# An antibody Fv against a DUF302 domain-containing protein

Target sequence: MPESLPEGIVRYSSPYKFLDTILRLKSALMTEGFWLFATYDHSQAAKEVGLELPPTVVIVFGNPLAGTELMLQSSTLAIDLPSKLLIRQNLDKTVDVFFHRLSHLCQYHKLTDMIPKAEAFDERIIALIQNM

Starting Fv: VH: DVQLQESGPSLVKPSQTLSLTCSVTGDSSSKGLISWIRKFPGNRLEYMGYVAKNGDTYYNPSLKSRISITRDTSKNQYYLDLNSVTTEDTATYYCANTDLDYWGQGTLVTVSA VL: DIVLTQSPATLSVTPGNSVSLSCRASQSLIFFLHWYQQKSHESPRLLIKAASERNSGIPSRFSGSGSGTDFTLSINSVETEDFGMYFCQQSDQVPLTFGGGTKLEIK

This is the structural model for those sequences.
């Protein structure tokens, strides 16, 4: 049974193994002109404190020009920027990709004038995930 | 497979603009983004930046005010301009695909009076 | 910027012997570390991607290991064609960076 998703988060199944999914997504993000700012390996961090977590990686990416335009109009949105993809391996070894839509973040931070631009961004990222 | 080839002048005078072309043929799956990398005397490699298919760019901050990377989609060619060069810009210049698994042959550019 | 420190700078070896080349990162790369070979008058050739995955067509005598900040390229039974420069490269974040290289030369 798939768990219900938090509002604003979308999930897509990857047809690839965990490592291949990450490499393909990083390559696709760069091809679309996005900067790769960081990658967090939560399962490695868990291992460093003696705990186990299934493979779980967050890719941090964005466009500083667009991000700055948003942050100039909101005093709080920077908490949730840059945008992120979550890649997670399930117990059955299948891989999911999660994305928190920027349009929802704009709504949450009361930046309603930017929602149409955020929706266009979301469509680009969703297409990128689906076509990896 | 993709094939890349750099072309341009081998000698540039200080204060001028270094201009190079990367011509790309072959595998259409790599035509979205091209990176430029240079190798200095002494074998130090420096990633210079990229241009994506939609025209978005990334430039290494070390080169920010001097570098421009552009593309011509109709010719599948990518261009590097490096302004105000000095002798420290003498290097072999390469273009490469997104994942840096296909590289051009490289072109040596010497900056000398 | 992420600094990649390669050691040794030069490694002299008799063909047939095995060697290990080190790459240390200034911060964790997880496994976003790649290895390249560059022979005289050639462009870089990708050997190992994502710390341990051999690129297509790379001989099995090449292998990569490590994660986080410490990475190793191993060449089992060096052949005469293997002499040249070896570079590590990180793809965790922009700017992409390279190590200073290890020169593998005949003893």
């Amino acid at each position: 049974m798939p768990e219900s998703l938090p509002e604003g988060i979308v999930r897509y199944s990857s047809p690839y193994k965990f490592l291949d999914t990450i490499l393909r997504l990083k390559s696709a993000l760069m091809t679309e002109g996005f900067w790769l700012f960081a990658t967090y390996d939560h399962s490695q961090a868990a291992k460093e404190v003696g705990l186990e977590l299934p493979p779980t990686v967050v890719i941090v990416f964005g466009n500083p020009l667009a991000g700055t335009e948003l942050m100039l109009q909101s005093s709080t949105l920077a908490i949730d920027l840059p945008s992120k993809l979550l890649i997670r391996q399930n117990l059955d070894k299948t891989v999911d990709v999660f994305f928190h839509r920027l349009s929802h973040l704009c709504q949450y931070h009361k930046l309603t004038d930017m929602i149409p631009k955020a929706e266009a961004f979301d469509e680009r990222i969703i297409a990128l995930i689906q076509n990896m | 497979d993709v094939q890349l080839q750099e072309s341009g002048p081998s000698l540039v005078k200080p204060s001028q603009t270094l201009s190079l072309t990367c011509s790309v043929t072959g595998d259409s799956s790599s035509k979205g983004l091209i990176s430029w990398i240079r190798k200095f005397p002494g074998n130090r490699l420096e990633y210079m930046g990229y241009v994506a298919k939609n025209g978005d760019t990334y430039y290494n901050p070390s080169l920010k005010s001097r570098i421009s990377i552009t593309r011509d989609t109709s010719k599948n060619q990518y261009y590097l301009d490096l302004n105000s060069v000095t002798t420290e810009d003498t290097a072999t210049y390469y273009c490469a695909n997104t994942d840096l698994d296909y590289w051009g042959q490289g072109t040596l550019v010497t900056v000398s009076a | 910027d992420i600094v990649l420190t390669q050691s040794p700078a030069t490694l002299s070896v008799t063909p047939g012997n095995s060697v290990s080349l080190s790459c240390r990162a200034s911060q964790s790369l997880i496994f976003f570390l790649h290895w390249y070979q560059q022979k005289s008058h050639e462009s870089p050739r990708l050997l190992i991607k994502a710390a341990s995955e051999r690129n297509s067509g790379i001989p099995s005598r090449f292998s990569g290991s490590g994660s986080g900040t410490d990475f190793t390229l191993s060449i089992n039974s060096v052949e005469t064609e293997d002499f040249g420069m070896y570079f590590c490269q990180q793809s965790d974040q922009v700017p992409l960076t390279f190590g200073g290289g290890t020169k593998l030369e005949i003893k």

The site on the DUF302 protein comprised a helical face from L19 to E32, a loop at G33 and F34, and strand residues from W35 to D41. Numbering is sequential along each chain, and residues not labelled heavy or light belong to the target. All structures and effects here are model predictions, untested by experiment. Each variant was built on and compared with the reference, the best design up to that point.

## Along the target strand

The first mutation was D to Q at light position 92 in CDR-L3, where the aspartate hydrogen-bonded to T39. Predicted binding was unchanged, and the starting design remained the reference. The glutamine packed on T39 and hydrogen-bonded to its backbone, suggesting that a charge was not required here.

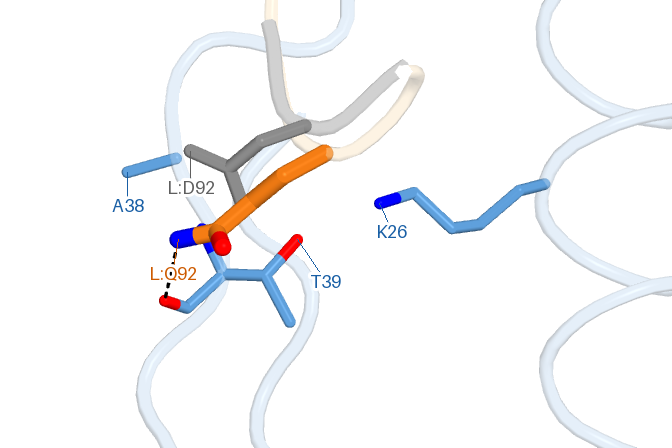
Light D to Q at position 92 beside K26, A38 and T39, with the old side chain gray, the new one orange and target residues blue. Each close-up shows one of several predicted models, with close polar atoms joined by dashes; a bond that most other predictions lack is treated as absent in the text.

Light V94, which packed on W35 and made a backbone-to-backbone hydrogen bond with L36, was mutated to W. This variant ranked lower and was dropped. It could not be placed reliably on the target, perhaps because an indole was too bulky where the backbones met.

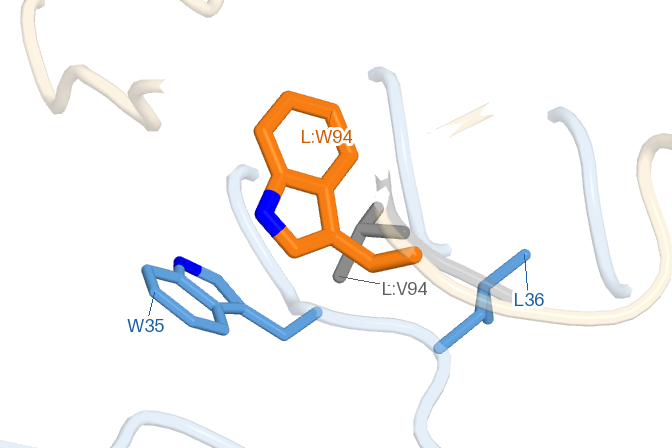
Light V to W at position 94, with W35 and L36.

The next variant combined Y to V at heavy position 58, which lay against W35, with D to L at light position 92, the partner of T39. Predicted binding was reduced, and neither mutation was kept. The binding geometry was uncertain, and the loss could not be assigned to either change alone.

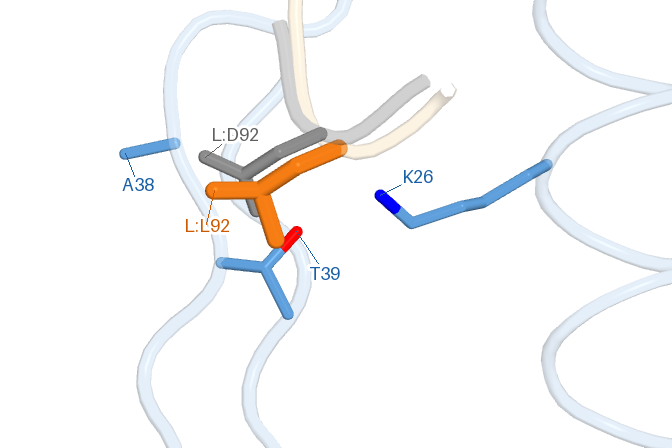
Light D to L at position 92, with K26, A38 and T39.

## The CDR1 loops

L to A at heavy position 33 shortened a side chain that rested on M30 and T31. The variant ranked higher and became the reference. Alanine retained the T31 contact, while heavy N54 lost its hydrogen bond to the E32 backbone. These contacts did not explain the gain, though leucine may have crowded the helix.

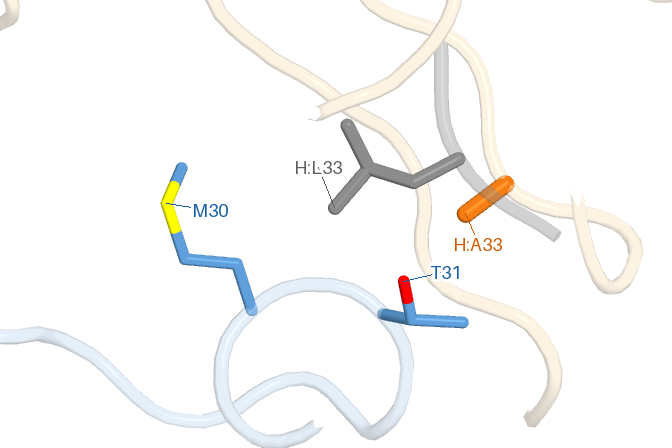
Heavy L to A at position 33, with M30 and T31.

Light I30 packed against T39 and D41 and was changed to S. The mutation was predicted to be beneficial and was carried forward. Serine hydrogen-bonded to D41, and a hydroxyl probably suited that carboxylate better than a hydrocarbon did. Nearby, light D92 gained a hydrogen bond to the T39 backbone and lost a salt bridge with K26.

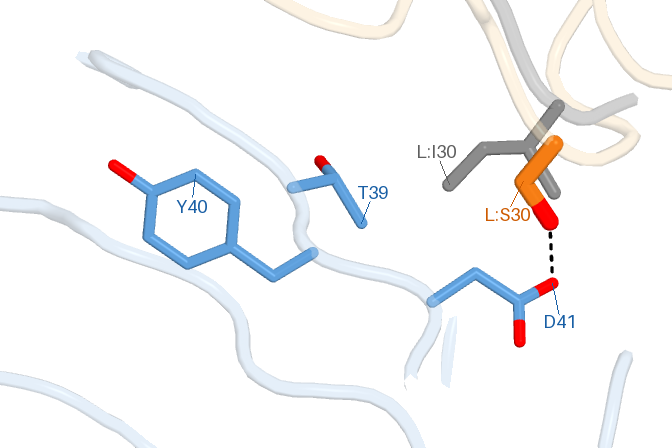
Light I to S at position 30, with T39, Y40 and D41.

## Around K26 and T39

D to E at light position 92 lengthened a residue that now hydrogen-bonded to T39 and, through its backbone, to K26. This was expected to reduce affinity and was not adopted. Glutamate packed on A38 and T39 but lost the backbone bonds made by light position 92. Since glutamine had been tolerated, length combined with charge may have been the problem.

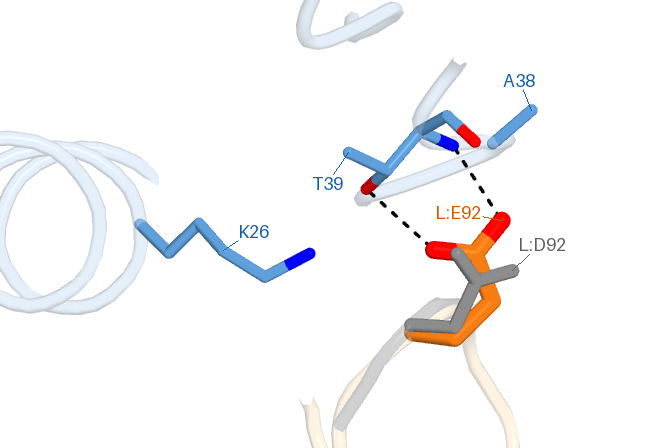
Light D to E at position 92, with K26, A38 and T39.

The same aspartate, with its bonds to K26 and T39, was then mutated to F. The variant ranked far lower and was discarded. Phenylalanine kept a backbone bond to T39 and packed against it, but offered no side-chain hydrogen bonds, and light Q93 lost contact with F37. A large nonpolar ring apparently fitted this polar spot poorly.

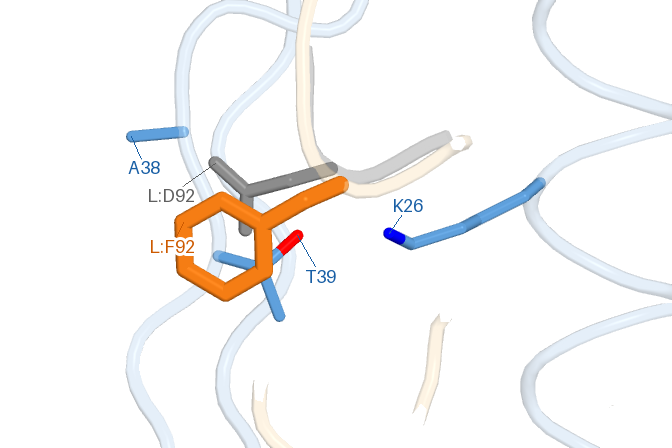
Light D to F at position 92, with K26, A38 and T39.

F to A at light position 32 removed a ring that touched L19, I22, L23, K26 and T39. Predicted binding was about the same, so phenylalanine stayed. Alanine only grazed K26. Light F31 picked up packing on L19, which may have compensated in part.

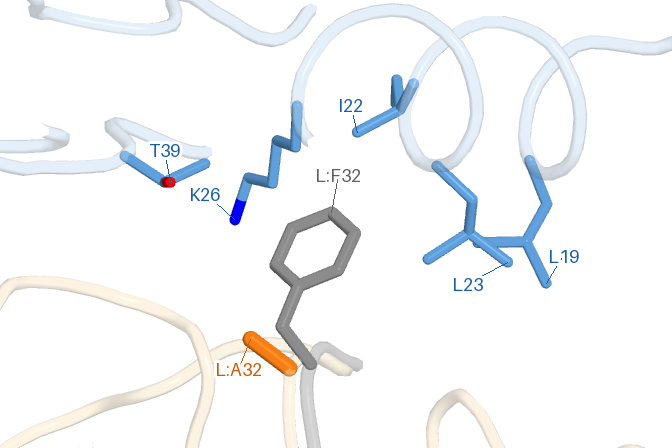
Light F to A at position 32, with L19, I22, L23, K26 and T39.

## CDR-H2 and the target loop

Heavy Y58, which packed on W35, was mutated to T. The change was predicted to be strongly deleterious and was rejected. Threonine hardly reached W35, and light D92 and light Q93 lost contacts too. The aromatic ring probably helped hold the Fv against the strand.

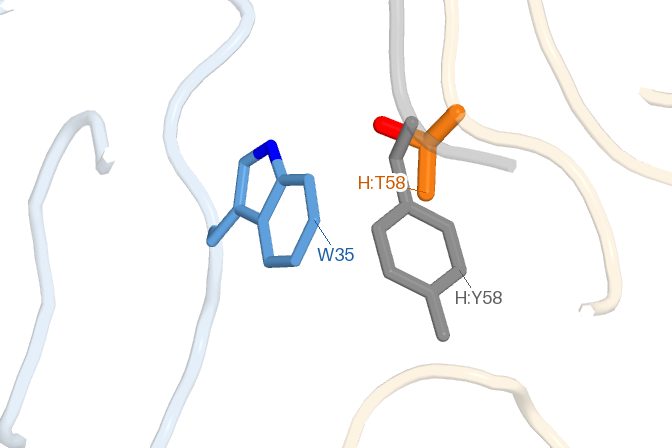
Heavy Y to T at position 58, with W35.

Y to F at heavy position 50 was paired with A to R at heavy position 52. The tyrosine packed on M30 and hydrogen-bonded to the F34 backbone, while the alanine lightly touched M30 through G33. The pair ranked much lower and was set aside. No dependable complex emerged; arginine may have lacked room, but its effect was not isolated.

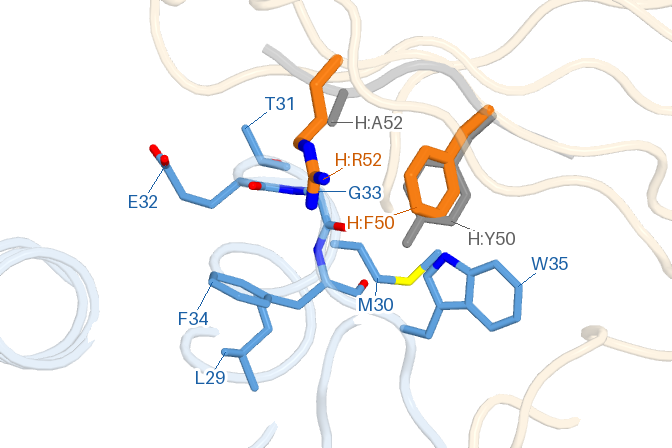
Heavy Y to F at position 50 and A to R at position 52, laid onto the earlier design's pose beside L29 through W35.

Y to V at heavy position 50 replaced the same partner of M30 and F34 with a short, branched side chain. This was predicted to be neutral, and the reference stood. Valine made no persistent target contact, so the tyrosine's hydrogen bond seemed dispensable.

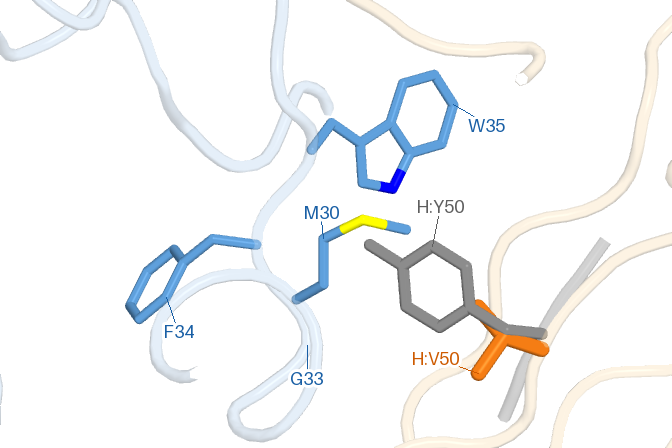
Heavy Y to V at position 50, with M30, G33, F34 and W35.

Heavy A52, lying just against M30 through G33, was changed to I. Predicted binding was greatly reduced, and alanine was retained. The variant had no reliable placement, consistent with too little space for a larger side chain.

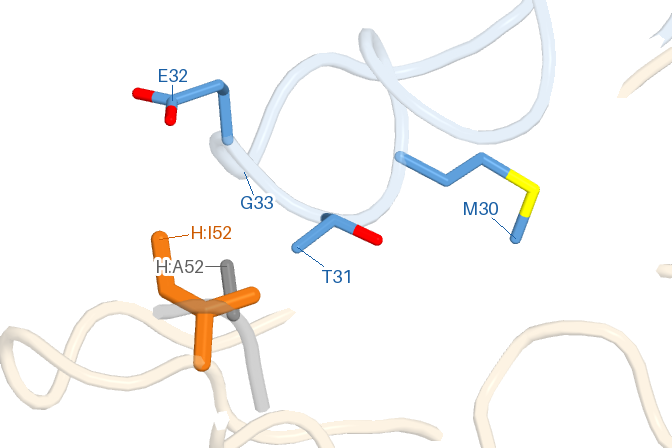
Heavy A to I at position 52, with M30, T31, E32 and G33.

## CDR-L3 and CDR-L2

D to N at light position 92 put an amide in place of the carboxylate that bonded to T39. The variant ranked far higher and became the reference. Asparagine packed on T39 and kept a backbone bond to it, while light S28 gained a hydrogen bond to Q44 and light F31 packed on L19. Taken with the other substitutions here, this suggested a preference for a short, uncharged polar side chain, possibly because burying a carboxylate is costly.

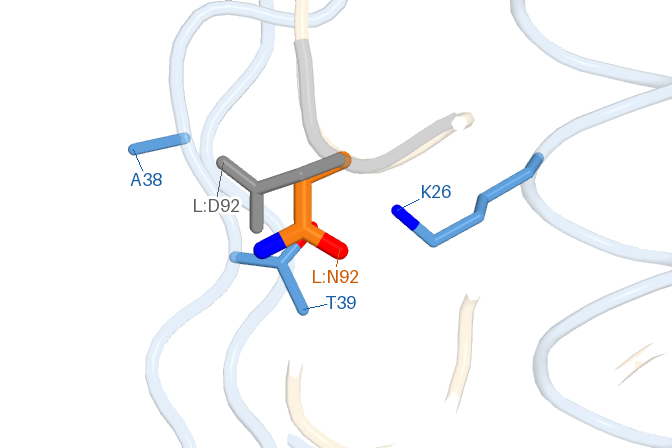
Light D to N at position 92, with K26, A38 and T39.

E to G at light position 53 removed a side chain that only brushed L23. Predicted binding was unchanged, and the mutation was not kept. Glycine made no lasting contact, as might be expected at a peripheral position.

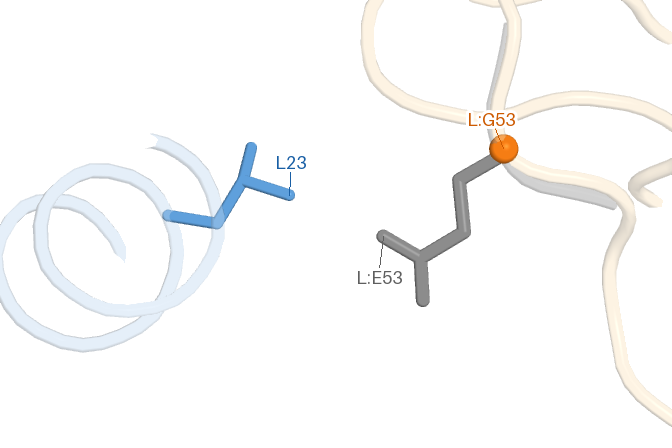
Light E to G at position 53, with L23.

## The heavy chain around M30

Heavy Y50, still contacting M30 and the F34 backbone, was mutated to G. This was expected to reduce affinity sharply and was discarded. Glycine had no stable target contact. Heavy T98 and light L96 now packed on M30, while contacts with T31, W35 and Q44 were lost elsewhere. Because valine had been tolerated, some bulk here may have been needed to support the loop.

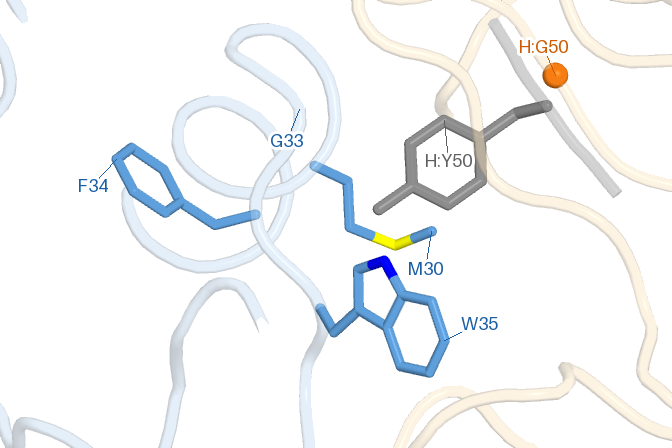
Heavy Y to G at position 50, with M30, G33, F34 and W35.

A to G at heavy position 52, which skimmed M30 through G33, was combined with T to V at heavy position 98 in CDR-H3, which hydrogen-bonded to T31. Predicted binding was improved, and both mutations were kept. Valine packed on M30, and heavy Y50 and heavy D56 gained contact with G33, although heavy K53 and light V94 lost some packing. Glycine may have allowed a closer approach and valine may have suited the nonpolar methionine, but neither was tested alone.

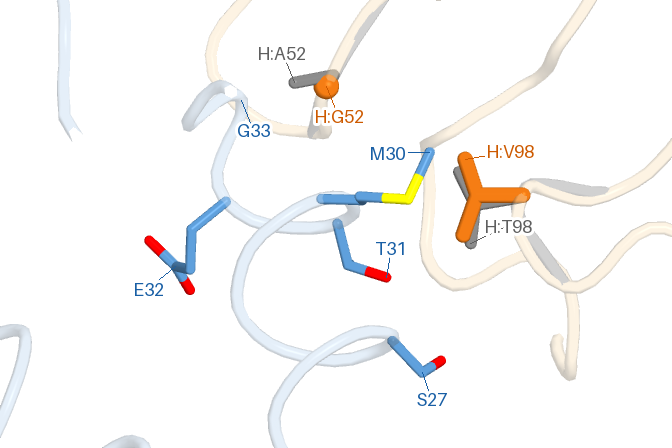
Heavy T to V at position 98 and A to G at position 52, with S27, M30, T31, E32 and G33.

## The resulting interface

Best design overall: VH: DVQLQESGPSLVKPSQTLSLTCSVTGDSSSKGAISWIRKFPGNRLEYMGYVGKNGDTYYNPSLKSRISITRDTSKNQYYLDLNSVTTEDTATYYCANVDLDYWGQGTLVTVSA VL: DIVLTQSPATLSVTPGNSVSLSCRASQSLSFFLHWYQQKSHESPRLLIKAASERNSGIPSRFSGSGSGTDFTLSINSVETEDFGMYFCQQSNQVPLTFGGGTKLEIK

It carried heavy A33, G52 and V98 with light S30 and N92. It ranked far higher than the start, and its interface was predicted with confidence.

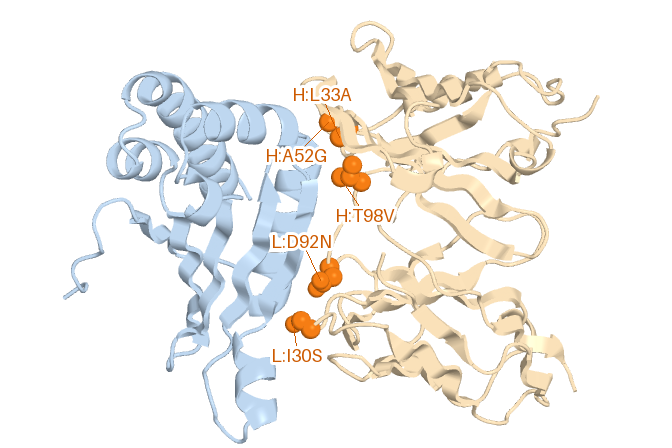
The whole final complex, with the target pale blue, the binder pale orange and side chains that differ from the start as orange spheres.

Along the strand, the predictions favored an aromatic at heavy position 58 against W35, a short neutral amide at light position 92 against T39, and a small hydrogen-bond donor at light position 30 facing D41. Light V94, backbone-bonded to L36, was preferred over tryptophan.

Around M30 through G33, they favored small residues at heavy positions 33 and 52, some bulk at heavy position 50 and, at least alongside heavy G52, valine at heavy position 98. Light positions 32 and 53 tolerated trimming. The predictions argued against large side chains at heavy position 52, glycine at heavy position 50, loss of the ring at heavy position 58, and glutamate or phenylalanine at light position 92.